# Mutating a nanobody against an FMN reductase-like protein

The target was an NADPH-dependent FMN reductase-like domain-containing protein from Alphaproteobacteria.

Target sequence: MTKIAVIVGSTREGSYNQALARLAAARLEAHGARVTALDLAALDLPIYSEALEKEAFPPGALALKQHLLEQDGVLFVSPEYNGSVPALLKNAIDWASRPTGDESLVALTAFRGKAAAIMSASVSPFGGLRGLAHLRQILNTIQMVVIPEQVLVPLAHTGFDDEGELKEPLPASLVDMTAARLVRVAAALAA

Starting nanobody, numbered sequentially along the chain: QVQLQESGGGLVQAGGSLRLSCTTSGFTYLFGYTSWFRQAPGEEREFVGAIGVDGSKPDYADSVEGRFTISRDNAKNTFYLQMNSLKTEDTAVYYCARTDRVTPKRGYSESDLVWGQGTQVTVSS

All structures and binding outcomes here were computed, not measured.

## 1. Y29→R

Y29, in the binder's CDR1, lay against target T36, A37, L38 and H67. Arginine was predicted to leave binding about the same, so the starting design remained the current lead. R29 touched only T36, and the binder's CDR3 lost contacts with target R34 and A26. The aromatic ring appeared dispensable here.

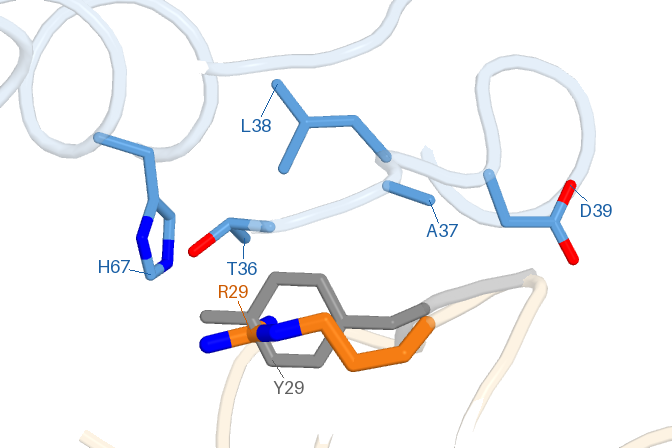
Y29→R, with the old side chain gray, the new one orange, and target T36, A37, L38 and H67 blue. Each close-up shows one of several predicted models, with close polar atoms joined by dashes; the text follows the consensus of the predictions, so the two can differ.

## 2. R101→S

In CDR3, R101 held its positive charge near target R34. The serine candidate was expected to be a stronger binder and became the current lead. S101 hydrogen-bonded to target E29, although binder V102 and T103 gave up some contact with E29, and Y29 left target H67. Replacing charge repulsion with a hydrogen bond probably outweighed those losses.

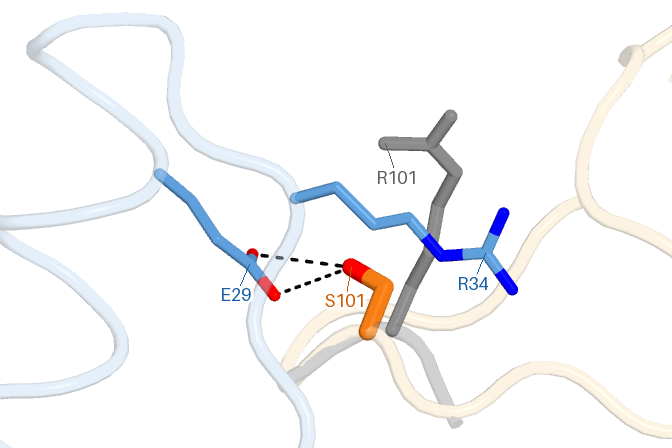
R101→S beside target E29 and R34.

## 3. F27→V and Y29→W

In CDR1, F27 touched target L38, A63 and H67, while Y29 covered target T36 through L38. Predicted binding was essentially unchanged, and neither mutation was kept. V27 retained only L38, whereas W29 kept the tyrosine's partners and added H67. The larger ring may have compensated for the smaller neighbor.

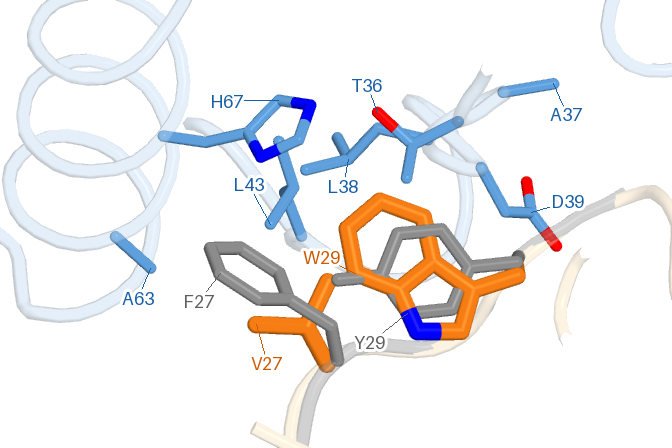
F27→V and Y29→W with target T36, A37, L38, A63 and H67.

## 4. D100→W and V102→W

In CDR3, D100 rested on target T36, and V102 met target helix residues A25 and A26 while its backbone hydrogen-bonded to E29. The pair was predicted to destabilize the complex greatly and was dropped. No reliable binding pose emerged. Tryptophan may have been too bulky at either site or both.

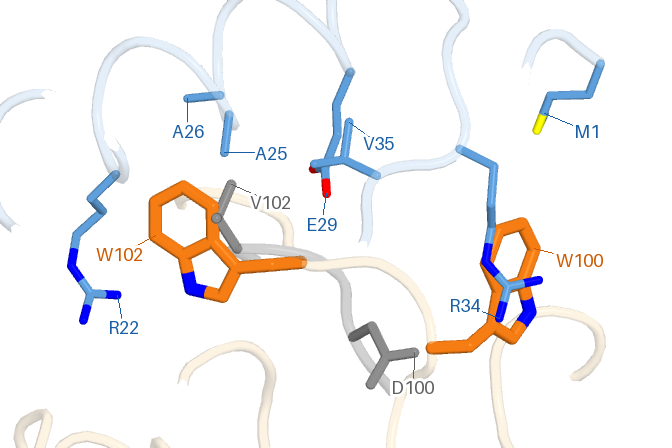
D100→W and V102→W overlaid on the earlier pose, near target A25, A26, E29 and R34.

## 5. F31→W

F31 of CDR1 sat among target A21, R22, A25 and A37. With tryptophan, the nanobody was predicted to bind worse, so phenylalanine stayed. W31 kept those partners and also reached target V6. The contacts did not explain the decline, though the larger ring may have fitted less comfortably.

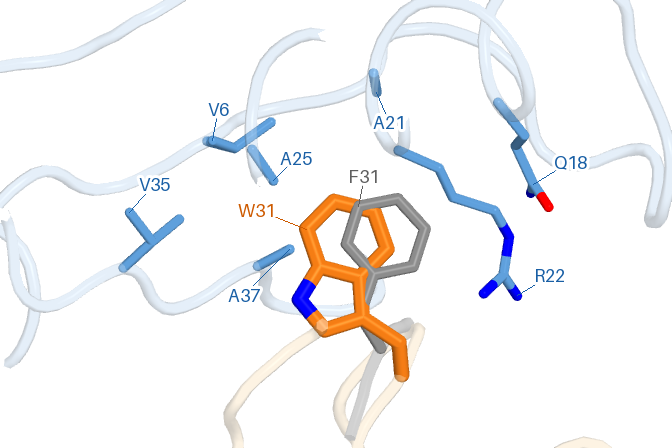
F31→W among target V6, A21, R22, A25 and A37.

## 6. Y29→K and D100→L

Binder Y29 and D100 both touched target T36, with Y29 extending to A37 and L38. This candidate was expected to be a much weaker binder and was discarded. Its position on the target was uncertain. Since arginine had been tolerated at position 29, positive charge there seemed an incomplete explanation.

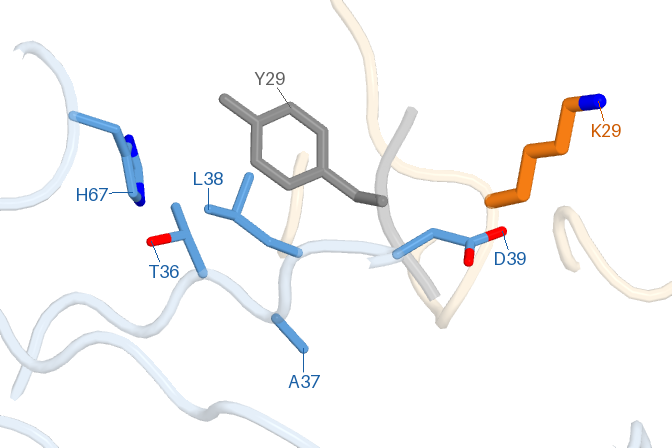
Y29→K superimposed on the earlier pose, beside target T36, A37 and L38.

## 7. G52→N

G52, in CDR2, had no consistent target contact. Asparagine was predicted to weaken binding and was not adopted. N52 found no steady partner either, and binder D54 lost its salt bridge to target R22. The loop may have depended on glycine's small size or backbone freedom.

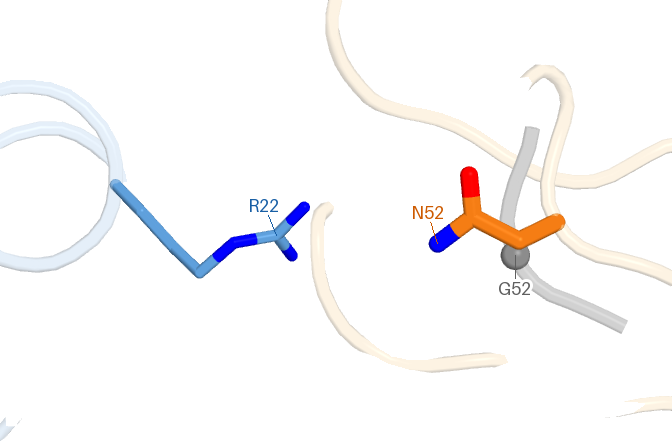
G52→N shown with target R22.

## 8. F27→T and G55→R

F27 of CDR1 contacted target L38, A63 and H67, while G55 of CDR2 had no regular partner. Together the mutations were predicted to stabilize the complex, and both joined S101 in the current lead. T27 touched only L38, and binder R55 and V102 now leaned against target R22. That packing may have outweighed repulsion between the arginines, but neither mutation was tested alone.

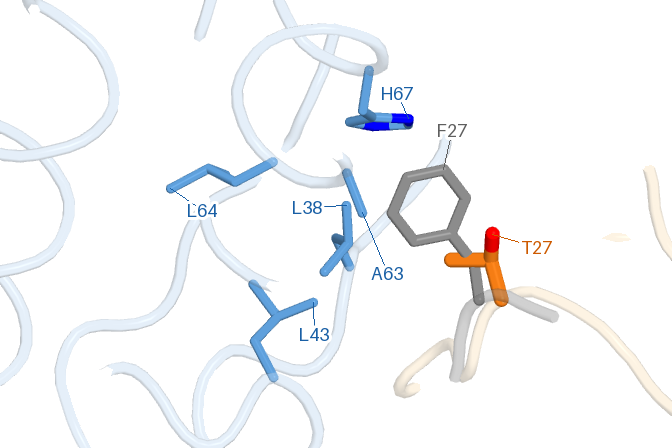
F27→T near target L38, A63 and H67.

## 9. T28→I and G52→N

T28 in CDR1 touched target D39 and A42 and shared a backbone hydrogen bond with D39. Binder G52 lacked a steady contact. The candidate was predicted to bind worse and was set aside. I28 kept the hydrogen bond but shifted onto target L38 and L43, while N52 grazed target R22. Binder Y29 regained target H67, but T27 and V102 lost target L38 and R22, respectively. Given its earlier result, G52→N might have accounted for the decline.

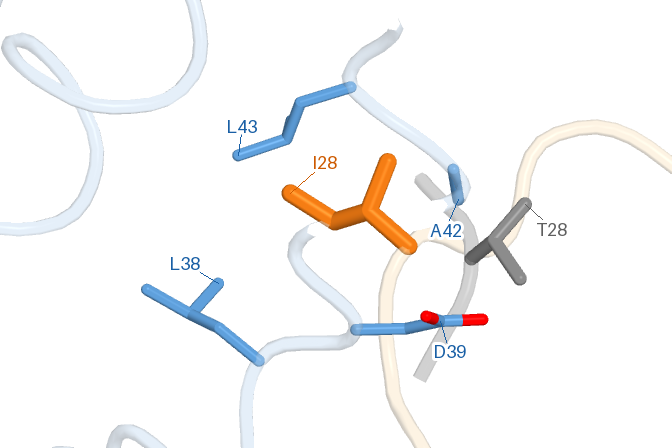
T28→I with target L38, D39, A42 and L43.

## 10. G52→N

Binder G52, still without a target partner, was next mutated alone in the current lead. The change was predicted to destabilize the complex, and glycine was retained. N52 only brushed target R22, and binder T27 lost target L38. The D54 salt bridge survived this time, so a general preference for glycine in this loop seemed the better explanation.

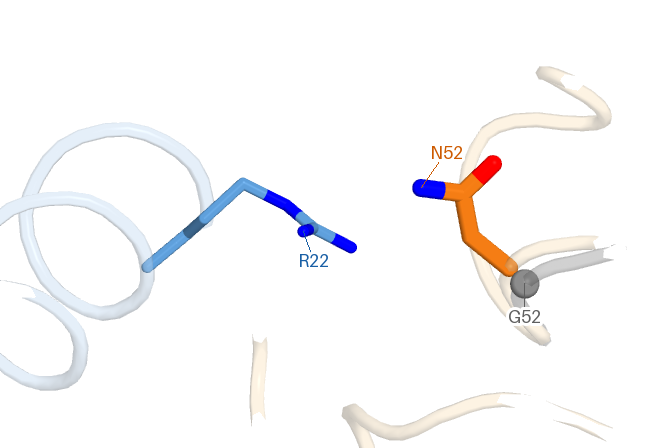
G52→N alongside target R22.

## 11. T28→V and Y33→E

Within CDR1, T28 engaged target D39 and A42, while Y33 made marginal contact with target R22. These mutations were predicted to weaken binding sharply and were rejected. No dependable pose was available to explain why. Losing the threonine hydroxyl or the tyrosine ring might have altered the loop's shape.

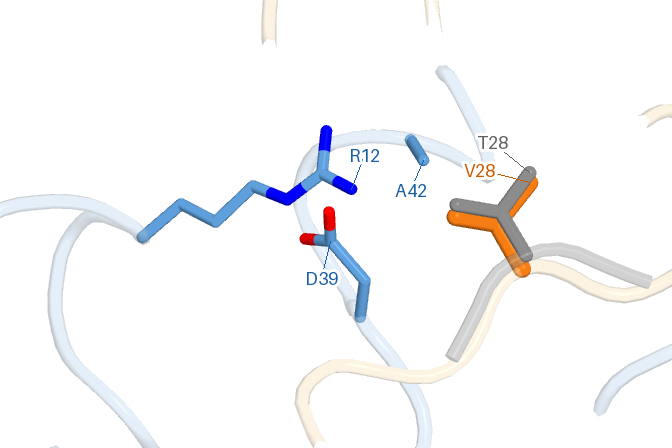
T28→V near target R12, D39 and A42.

## 12. Y29→L and R55→K

Binder Y29 spanned target T36 through L38, and R55 lay against target R22. Expected to be a weaker binder, this candidate did not replace the current lead. L29 touched only L38, which binder L30 also picked up. K55 preserved the packing and like charge at R22, but binder V102 lost its packing there. Reduced coverage at either site may have mattered, although Y29→R had shed contacts without a penalty.

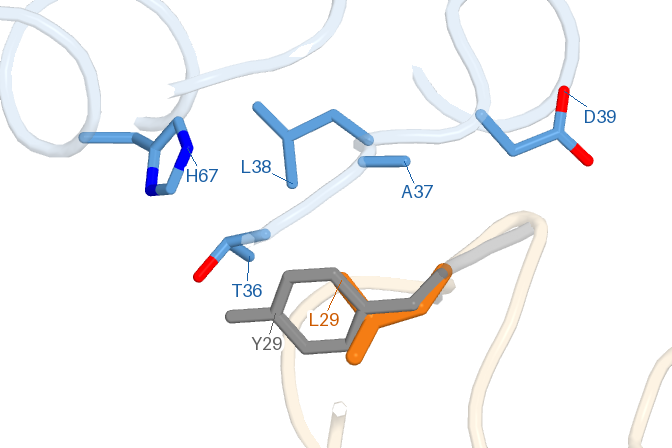
Y29→L beside target T36, A37 and L38.

## 13. D54→N and V102→L

D54 in CDR2 formed a salt bridge with target R22. V102 in CDR3 touched target R22, A25 and A26, with backbone hydrogen bonds to R22 and E29. The candidate was predicted to bind far worse and was abandoned. It could not be placed with confidence. Loss of the negative charge, crowding by leucine, or both were plausible causes.

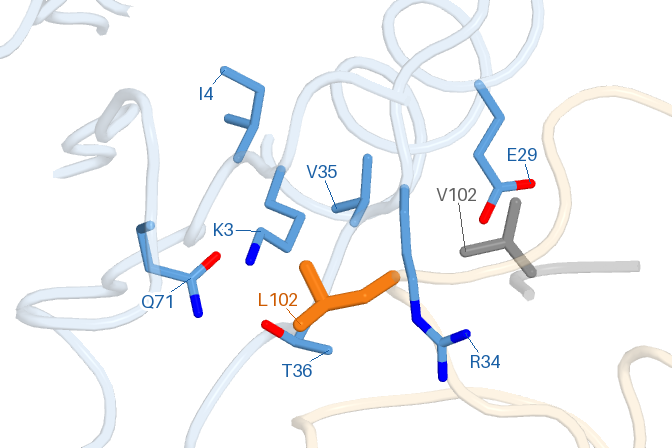
V102→L laid onto the earlier pose, with target E29, R34, V35 and T36.

## 14. D100→P and P104→I

In CDR3, D100 touched target T36, and P104 had no lasting contact. The pair was predicted to strengthen binding, and both mutations entered the current lead. P100 still met T36, and I104 remained without a steady partner. Binder T103 gained a hydrogen bond to target E29, while T27, L30 and F31 lost packing against target L38, A37 and A25, respectively. Because proline restricts the backbone, moving it may have shaped CDR3 more favorably, though the mutations' separate effects were unknown.

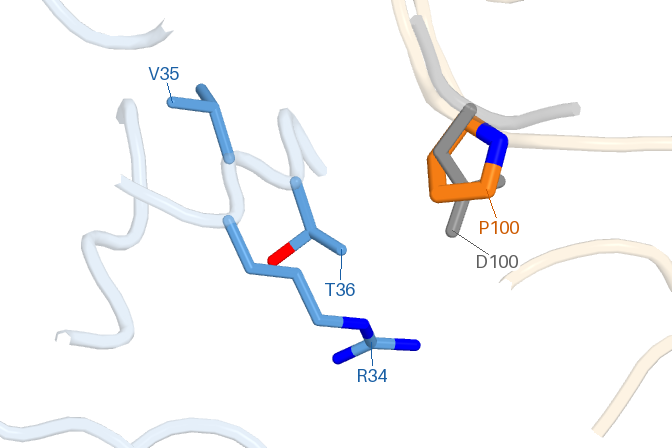
D100→P next to target R34, V35 and T36.

## 15. L30→Y and R55→Q

L30 of CDR1 contacted target V8 and D39 and shared a backbone hydrogen bond with A37. Binder R55 rested on target R22. A much weaker binder was expected, and the current lead stood. Y30 kept leucine's contacts and added packing against target Q18 and A37, while Q55 met R22 without charge repulsion. These apparently helpful changes left the outcome unexplained, though tyrosine may have been too large or polar beside V8.

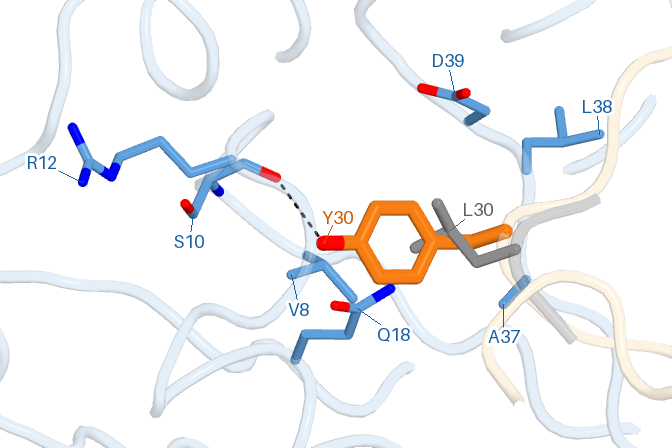
L30→Y among target V8, Q18, A37 and D39.

## 16. F31→S and S101→N

Binder F31 nestled against target Q18, A21, R22 and A37, while S101 hydrogen-bonded to target E29. The mutations were predicted to destabilize the complex severely and were not kept. No trustworthy pose resulted. Removing the hydrophobic ring was a plausible cause, but asparagine could also have contributed.

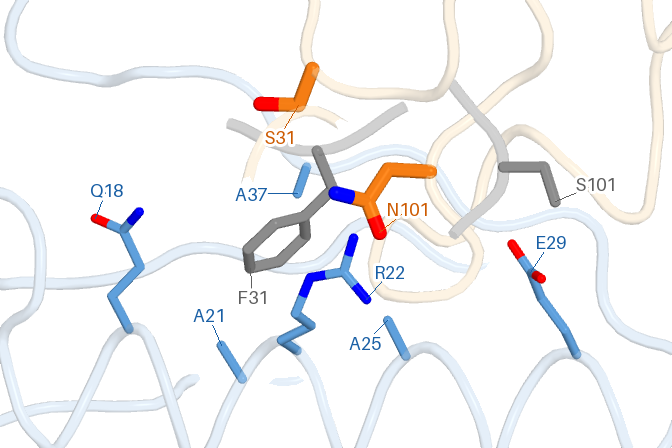
F31→S and S101→N overlaid on the earlier pose, with target Q18, A21, R22, E29 and A37.

## 17. L30→A and S101→D

Binder L30 lay against target V8 and D39, and S101 bonded to target E29. This candidate was predicted to bind much worse and was dropped. Its pose was unresolved. Alanine may have left a hydrophobic gap, and aspartate may have repelled E29.

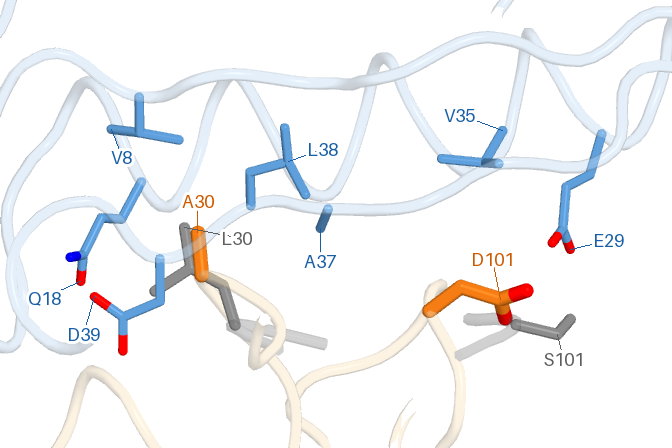
L30→A and S101→D with target V8, E29, A37 and D39.

## The final design and what the predictions favored

Candidate 14 was the best overall and was predicted to bind far better than the start, with a confidently modelled interface. It carried F27→T, G55→R, D100→P, R101→S and P104→I.

Final sequence: QVQLQESGGGLVQAGGSLRLSCTTSGTTYLFGYTSWFRQAPGEEREFVGAIGVDRSKPDYADSVEGRFTISRDNAKNTFYLQMNSLKTEDTAVYYCARTPSVTIKRGYSESDLVWGQGTQVTVSS

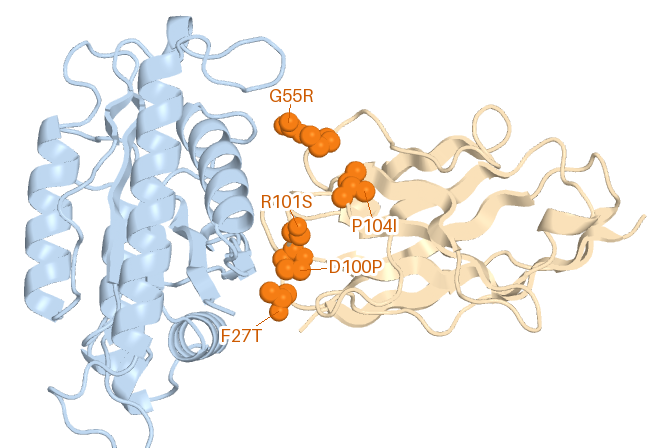
The final complex, with the target pale blue, the binder pale orange and the mutated side chains as orange spheres.

In CDR1, the predictions favored T28 and L30 hydrogen-bonding through the backbone to target D39 and A37, with Y29 lying across target T36 through L38. Medium-sized hydrophobic leucine suited position 30, and phenylalanine at 31 suited the target helix better than tryptophan. Positions 27 and 29 were more tolerant.

In CDR2, they favored glycine at 52 and acidic D54 paired with target R22, with R55 packing alongside. In CDR3, they favored proline at 100, introduced together with I104, compact V102 against target A25 and A26, and small hydroxyl side chains at 101 and 103 facing target E29.

The predictions argued against arginine at 101 near target R34, and against asparagine at 52. On the less certain evidence of paired mutations, they also disfavored resizing binder L30, shrinking F31, neutralizing D54, enlarging V102, or placing an acid at 33 or 101.